# Side-chain replacements in a minibinder against ThiS

The target was the thiamine biosynthesis protein ThiS from a Dependentiae bacterium, and the binder was a 91-residue miniprotein.

Target sequence: MGKINVKFGQLTKPLQSVRIKEGTVLESFCKSQGLEYGSSIRVNGQTAGRRQMLRPNDIITSIDDVDGG

Starting design: EFTLRLREANVDRDGERNTRVAMATFEVRADDEKFKVFVLAIKNDGKIELYFKTDEFKDKSSRNFREIRRWIEKQIREKALDELLRLLELE

Modelled complex:
């Protein structure tokens, strides 16, 4: 089972490169980062489905719990 | 009086999807307050979204915090945006 890299950004942390199993869906990724899937989760700047399969170099950002924007 | 100083930034992009993300930490001095502001900027197909969070404000639910939040966002949009846009256009 191969692994891929994705990028993960939260406002209070540096942008991270995270290695995940090939075939990981967005909801599973969120759980692995201690997050709940919801409307605050973007993939490549756009809303994305719970079961969207992540691809190499996808940029996942969480905009939940912001003070403004 | 407001001063905003960039402390660190991380930029990434996905050329295949024309998306760029910049994450930056600014040190802010606003009158008697000194704190950090974390900023997330997303550029997607020419559209830019900005989000921010402070790390040292003790009571974020108060009316005073909401006023400070709006002021901080305005300062970020006016003073930090050019720096963030430059970062977003790297590579």
């Amino acid at each position: 089972m191969g692994k891929i890299n994705v990028k993960f950004g939260q406002l209070t942390k540096p942008l991270q490169s995270v290695r995940i199993k090939e075939g990981t869906v967005l909801e599973s990724f969120c759980k692995s980062q201690g997050l709940e899937y919801g409307s605050s989760i973007r993939v490549n700047g756009q809303t994305a489905g719970r079961r969207q399969m992540l691809r190499p170099n996808d940029i996942i950002t969480s905009i939940d719990d912001v003070d403004g924007g | 009086e407001f001063t905003l100083r960039l402390r660190e930034a991380n930029v990434d992009r996905d050329g295949e999807r024309n998306t760029r993300v910049a994450m930056a930490t600014f040190e802010v001095r606003a009158d008697d307050e000194k704190f950090k502001v974390f900023v997330l900027a997303i550029k997607n197909d020419g559209k830019i979204e900005l989000y921010f969070k402070t790390d040292e404000f003790k009571d974020k639910s108060s009316r005073n915090f909401r006023e400070i939040r709006r002021w901080i966002e305005k300062q970020i949009r006016e003073k930090a945006l050019d720096e963030l846009l430059r970062l977003l256009e790297l590579e």

The binder laid a four-stranded sheet against the target. Its middle strands covered target L11, L15, I59 and T61, with salt bridges to target K7, R42, D58, D65 and D67 around them. On strand 4, binder F52 made backbone hydrogen bonds with D67 and G68 in the target's C-terminal tail.

All structures and outcomes here were computed, and none was tested experimentally. Each variant was compared with its parent, the best design up to that point.

## The sheet face and its edges

The first replacement was F38W on strand 3, where the phenylalanine had rested against target L11 and T12. The modelled interface improved, and this variant became the parent. Tryptophan touched the same residues, so its broader ring probably covered that loop more fully.

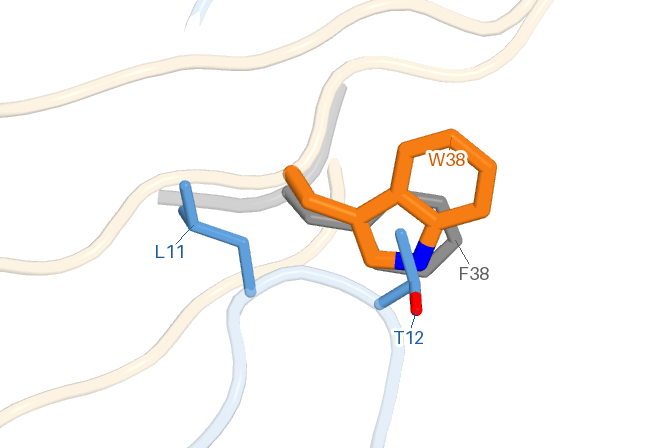
F38W beside target L11 and T12, with the old side chain gray, the new one orange and target residues blue. Only one of the repeated predictions is pictured each time, with dashes for its possible hydrogen bonds; the text follows the consensus of the predictions, so the two can differ.

F52Y added a hydroxyl to the residue that packed and paired backbones with target D67 and G68. Predicted affinity was essentially unchanged, and the parent stayed. Tyrosine kept those interactions, although binder W38 lost touch with target L11. The hydroxyl appeared to offer little by itself.

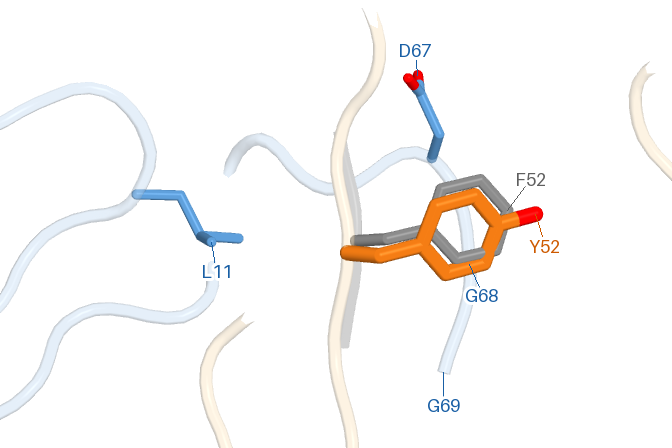
F52Y with target L11, D67, G68 and G69.

D14Y removed a strand 1 carboxylate that sat near the like charge of target D58. The calculation had no real preference, so the replacement was not kept. Tyrosine lay against target N44, N57, D58 and I59, but neither this added surface nor the charge relief brought a gain.

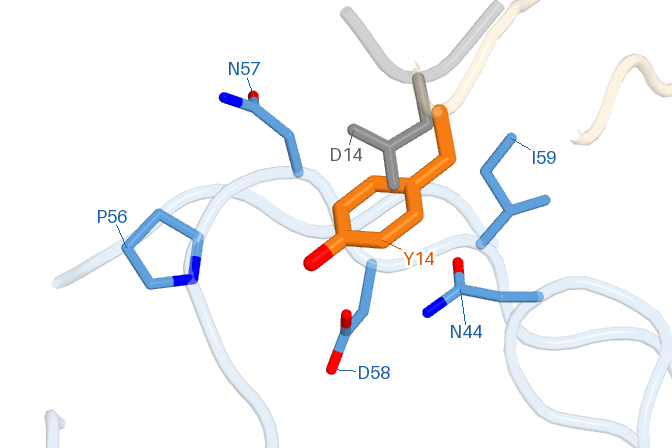
D14Y among target N44, N57, D58 and I59.

## Strand 4 and the target's tail

One variant combined D12E, L40I, F52S and R69Y. In the parent, D12 touched target L15 and formed a salt bridge with K7, L40 touched target L11, F52 held the tail, and R69 leaned on target D67. It was predicted to bind worse and was dropped. E12, I40 and Y69 preserved their predecessors' contacts, but S52 lost the backbone hydrogen bonds and only grazed the target. That made the missing ring the likeliest cause, perhaps because it had steadied the tail for pairing.

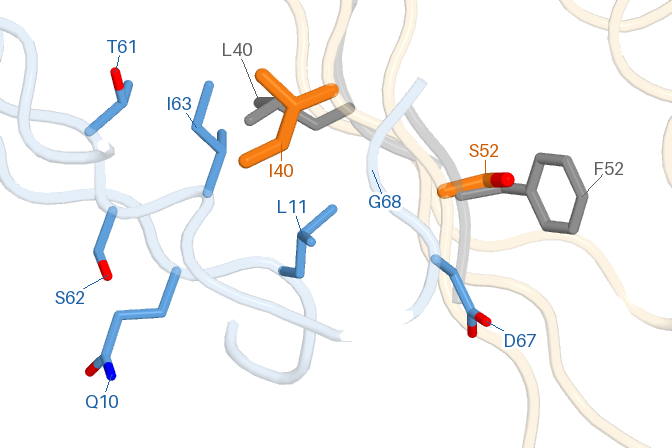
F52S and L40I near target L11, T61, D67 and G68.

D14E, E49D, F52L and F57D were tried together. They altered the acid near target D58, the salt bridge to target R42, the ring on the tail, and a loop residue without steady contact. The variant came out behind in the prediction and was discarded. The model could not place it with confidence, so no new contacts could be read and no single replacement blamed.

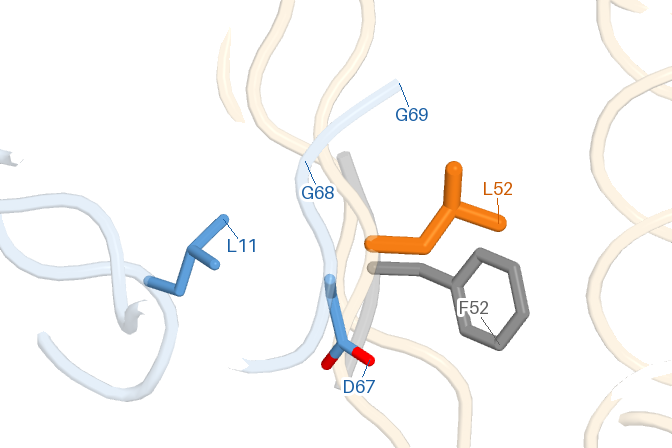
F52L with target L11, D67, G68 and G69.

The next set was M23L, L40M, Y51F and F52Y. Binder M23 had spanned target G9, Q10, L11 and L15, while L40 touched target L11. Y51 had hydrogen bonded to target R42 and touched I63 and V66, and F52 paired with the tail. The calculation favored the set, and all four were carried forward.

L23 now touched only target L15, whereas M40 reached target Q10, L11 and T61. F51 retained target I63, and Y52 retained the pairing. Since F52Y alone had been neutral, the gain probably involved the others, possibly a better fit of flexible methionine at the center.

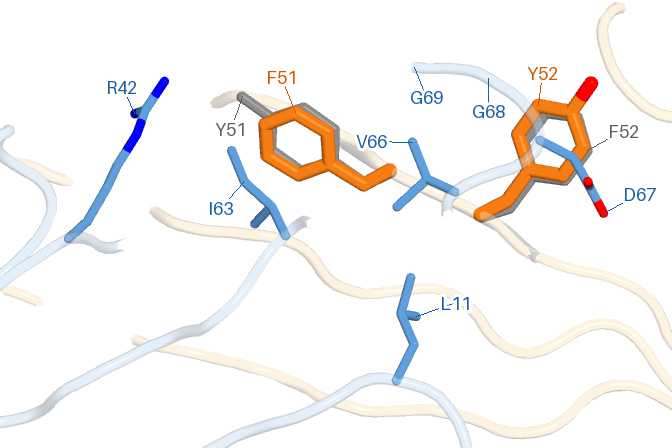
F52Y and Y51F with target R42, I63, V66, D67 and G68.

V39L, Y52E, T54V and R77F followed. Binder V39 had only brushed target L11, Y52 held the tail, T54 made a backbone hydrogen bond to target D67, and R77 had no stable partner. Predicted affinity was far lower, and the parent was retained. E52 kept the backbone bond to target D67 but lost the packing and the bond to G68, while V54 had no lasting contact. Exchanging a ring for a negative charge beside the acidic tail plausibly loosened this whole edge.

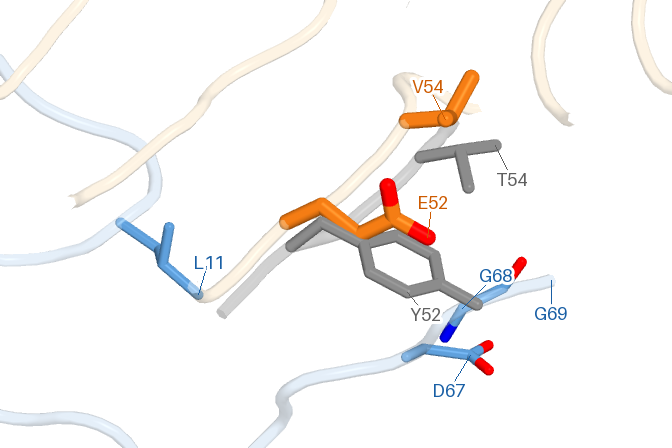
Y52E and T54V near target D67, G68 and G69.

Another variant carried W38E, L50I, F51R and K53V. Binder W38 had covered target L11 and T12, L50 skimmed target G68 and G69, and F51 touched target I63. K53 lay against target T12 and formed a salt bridge with D65. The modelled interface deteriorated sharply, and the variant was set aside. No reliable arrangement emerged. Two nonpolar contact residues had become charged and a salt-bridging lysine was gone, any of which could have contributed.

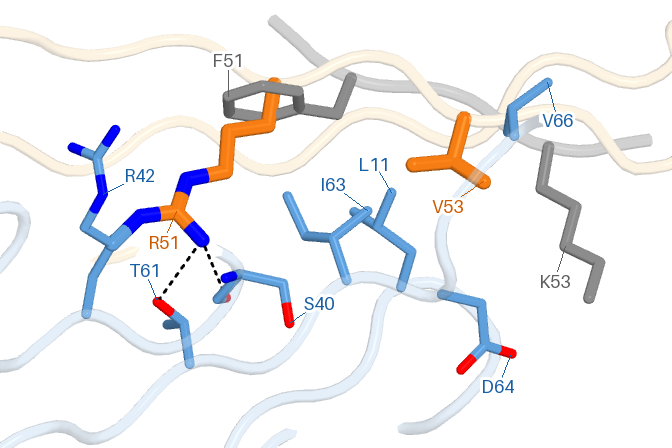
F51R and K53V near target L11, R42, I63 and V66.

## Strands 1 to 3 and the rim

R13V and N44A changed a binder arginine that grazed target I59 and a binder asparagine that rested on target G45. The prediction was about level with the parent, which stayed. V13 remained marginal, A44 made only faint contact with target N44 and G45, and binder D14 picked up target I59. Neither original side chain seemed essential.

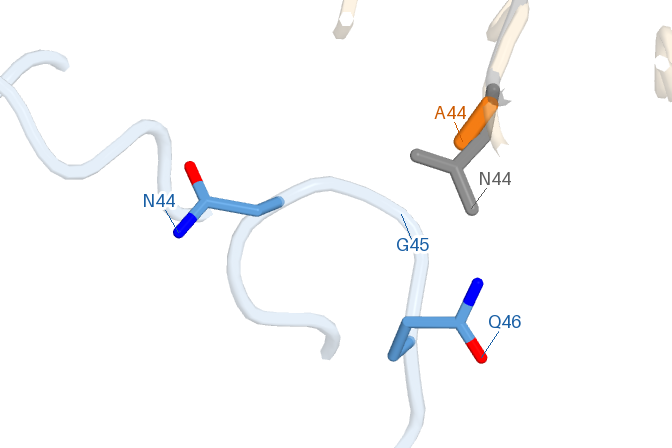
Binder N44A opposite target N44, G45 and Q46.

T19N, L23Q, W38L and F51V came next. Binder T19 had hydrogen bonded to the backbone of target N44, L23 touched target L15, W38 covered target L11 and T12, and F51 met target I63. This combination was disfavored by the calculation and not kept. N19 bonded to the backbone of target N57 instead, and Q23 to that of target Q10, K13 and L15. L38 kept the same partners, while V51 traded target I63 for V66. The new hydrogen bonds may not have repaid the cost of shedding water and losing two aromatic rings.

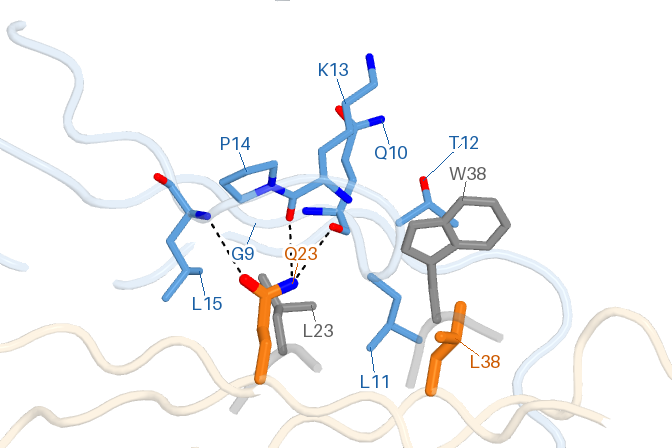
L23Q and W38L along the target stretch from G9 to L15.

D12A, N44A, W71E and R77Y were then combined. Binder D12 had supplied the salt bridge to target K7 and touched L15, binder N44 touched target G45, and the two helix residues had no steady partners. The variant came out ahead in the prediction and became the parent.

A12 nestled against target K7, L15 and I59, and Y77 just reached target G69. Elsewhere, binder I42 gained target I63, and binder D45 hydrogen bonded to target Q46. The K7 salt bridge was evidently dispensable, and a small nonpolar residue may have suited this spot, though its contribution was not isolated.

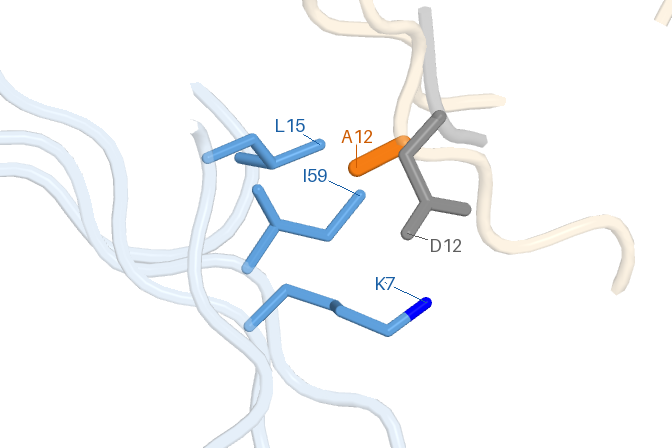
D12A facing target K7, L15 and I59.

In the set N10Q, R13V, K58P and D82P, binder N10 had touched target L15, R13 grazed target I59, and the other two made no consistent contact. Predicted affinity was higher, so all four were kept. Binder Q10 added target P14 and a hydrogen bond to the backbone of L15, suggesting that the longer amide reached where asparagine could not. V13 stayed peripheral, and the contacts did not explain any effect of the prolines.

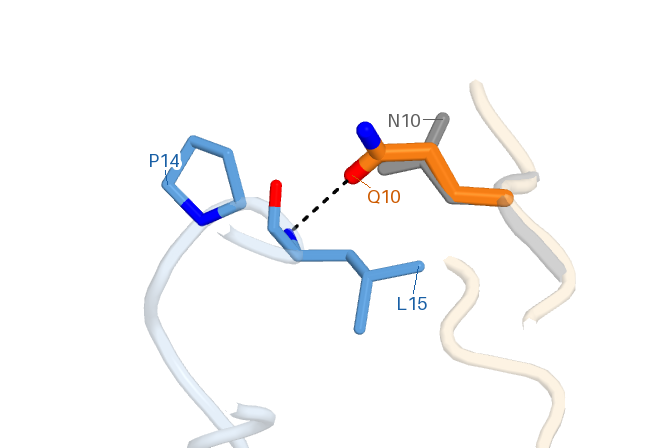
Binder N10Q beside target P14 and L15.

## The central patch and the tail edge

V21N, M40Y, E49D and Y52W altered established contacts. Binder V21 sat on target I59 and T61, M40 on target Q10, L11 and T61, E49 paired with target R42, and Y52 held the tail. The variant was predicted to bind worse and was dropped. N21 largely withdrew, while Y40 spread onto target G9, L15 and I63. D49 kept the salt bridge and W52 the backbone pairing. Lost nonpolar packing at 21 or crowding at 40 could have outweighed the extra contacts.

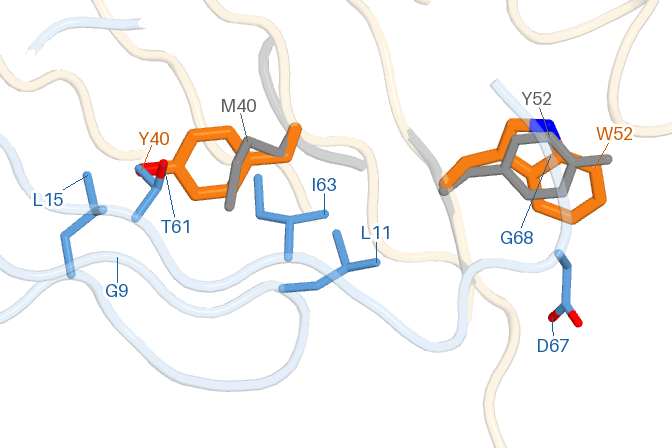
M40Y and Y52W with target L11, L15, T61, I63, D67 and G68.

Q10K, V39A, M40L and Y52V changed the amide bonded to target L15, a valine brushing target L11, the central methionine and the ring on the tail. The variant fell far behind in the prediction, leaving the parent in place. K10 lost the hydrogen bond and target P14, and L40 lost target Q10. V52 gave up the tail pairing and only skimmed target V66. As with serine and glutamate, removing the ring at 52 coincided with a loosened tail, a likely part of the loss.

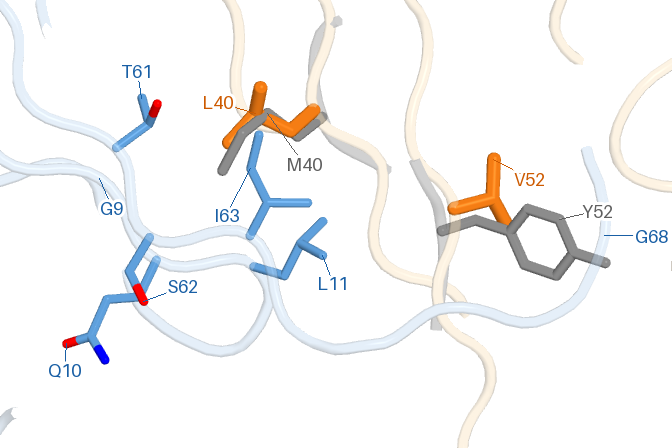
M40L and Y52V near target Q10, L11, T61 and G68.

T54I was paired with E73K. Binder T54 had hydrogen bonded to target D67 through both backbone and side chain, whereas E73 had no steady contact. The modelled interface improved, and both were carried forward. I54 kept the backbone bond and packed against target D67, while K73 just reached target G69. Binder L23 and W38 gained target P14, although M40 lost target L11.

Packing may have compensated for the lost hydroxyl, and lysine may have suited the acidic tail, but the two effects were not separated. The earlier failure containing T54V had also carried Y52E, so it did not rule out a nonpolar residue here.

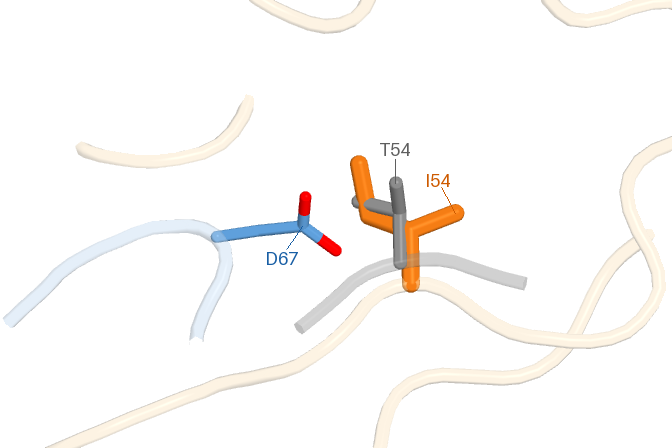
T54I against target D67.

G15A and E89A changed a loop and a helix position, neither in steady contact with the target. Predicted binding hardly moved, and the parent stood. Both alanines likewise stayed clear of the interface.

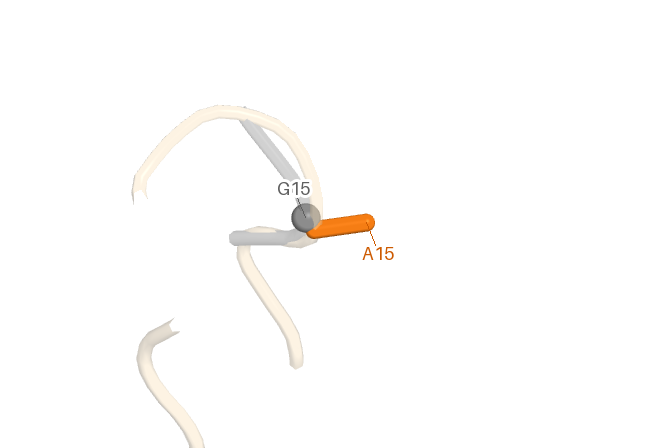
G15A, with no target residue close enough to be drawn.

## The resulting interface

The best design was the variant that introduced T54I and E73K. It was predicted to bind far better than the starting design, with a confidently modelled interface.

Final design: EFTLRLREAQVAVDGERNTRVALATFEVRADDEKFKVWVMAIKADGKIELFYKIDEFPDKSSRNFREIRREIKKQIYEKALPELLRLLELE

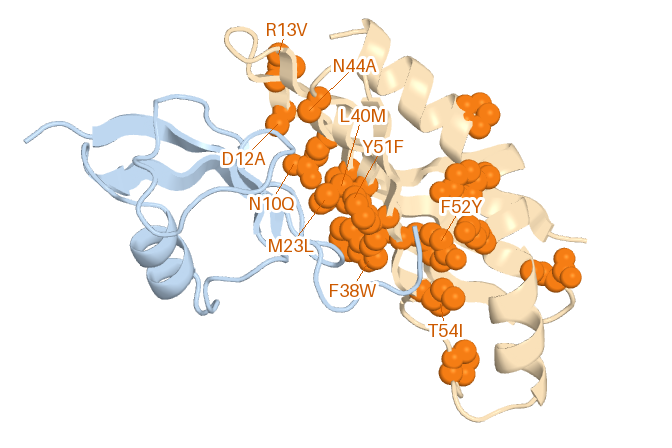
The final complex, with the target pale blue, the binder pale orange and side chains that differ from the start as orange spheres.

The predictions favored a binder that paired strand 4 with target D67 and G68, using phenylalanine or tyrosine at binder position 52, with isoleucine accommodated at 54. Across the sheet they favored nonpolar cover: binder W38 on the target loop around T12, L23 on target P14 and L15, V21 and M40 around target T61, and F51 on target I63. At the rim, the favored designs carried a small residue at 12 and a glutamine at 10 that reached the target backbone. They also retained salt bridges from binder R17, E49 and K53 to target D58, R42 and D65.

The calculation disfavored variants that removed the ring at 52, shrank or charged the aromatics at 38 and 51, or put polar residues at 21 and 23. Extra contacts alone did not ensure higher predicted affinity. Most of these preferences were inferred from grouped replacements, and F38W was the only predicted gain traced to a single change.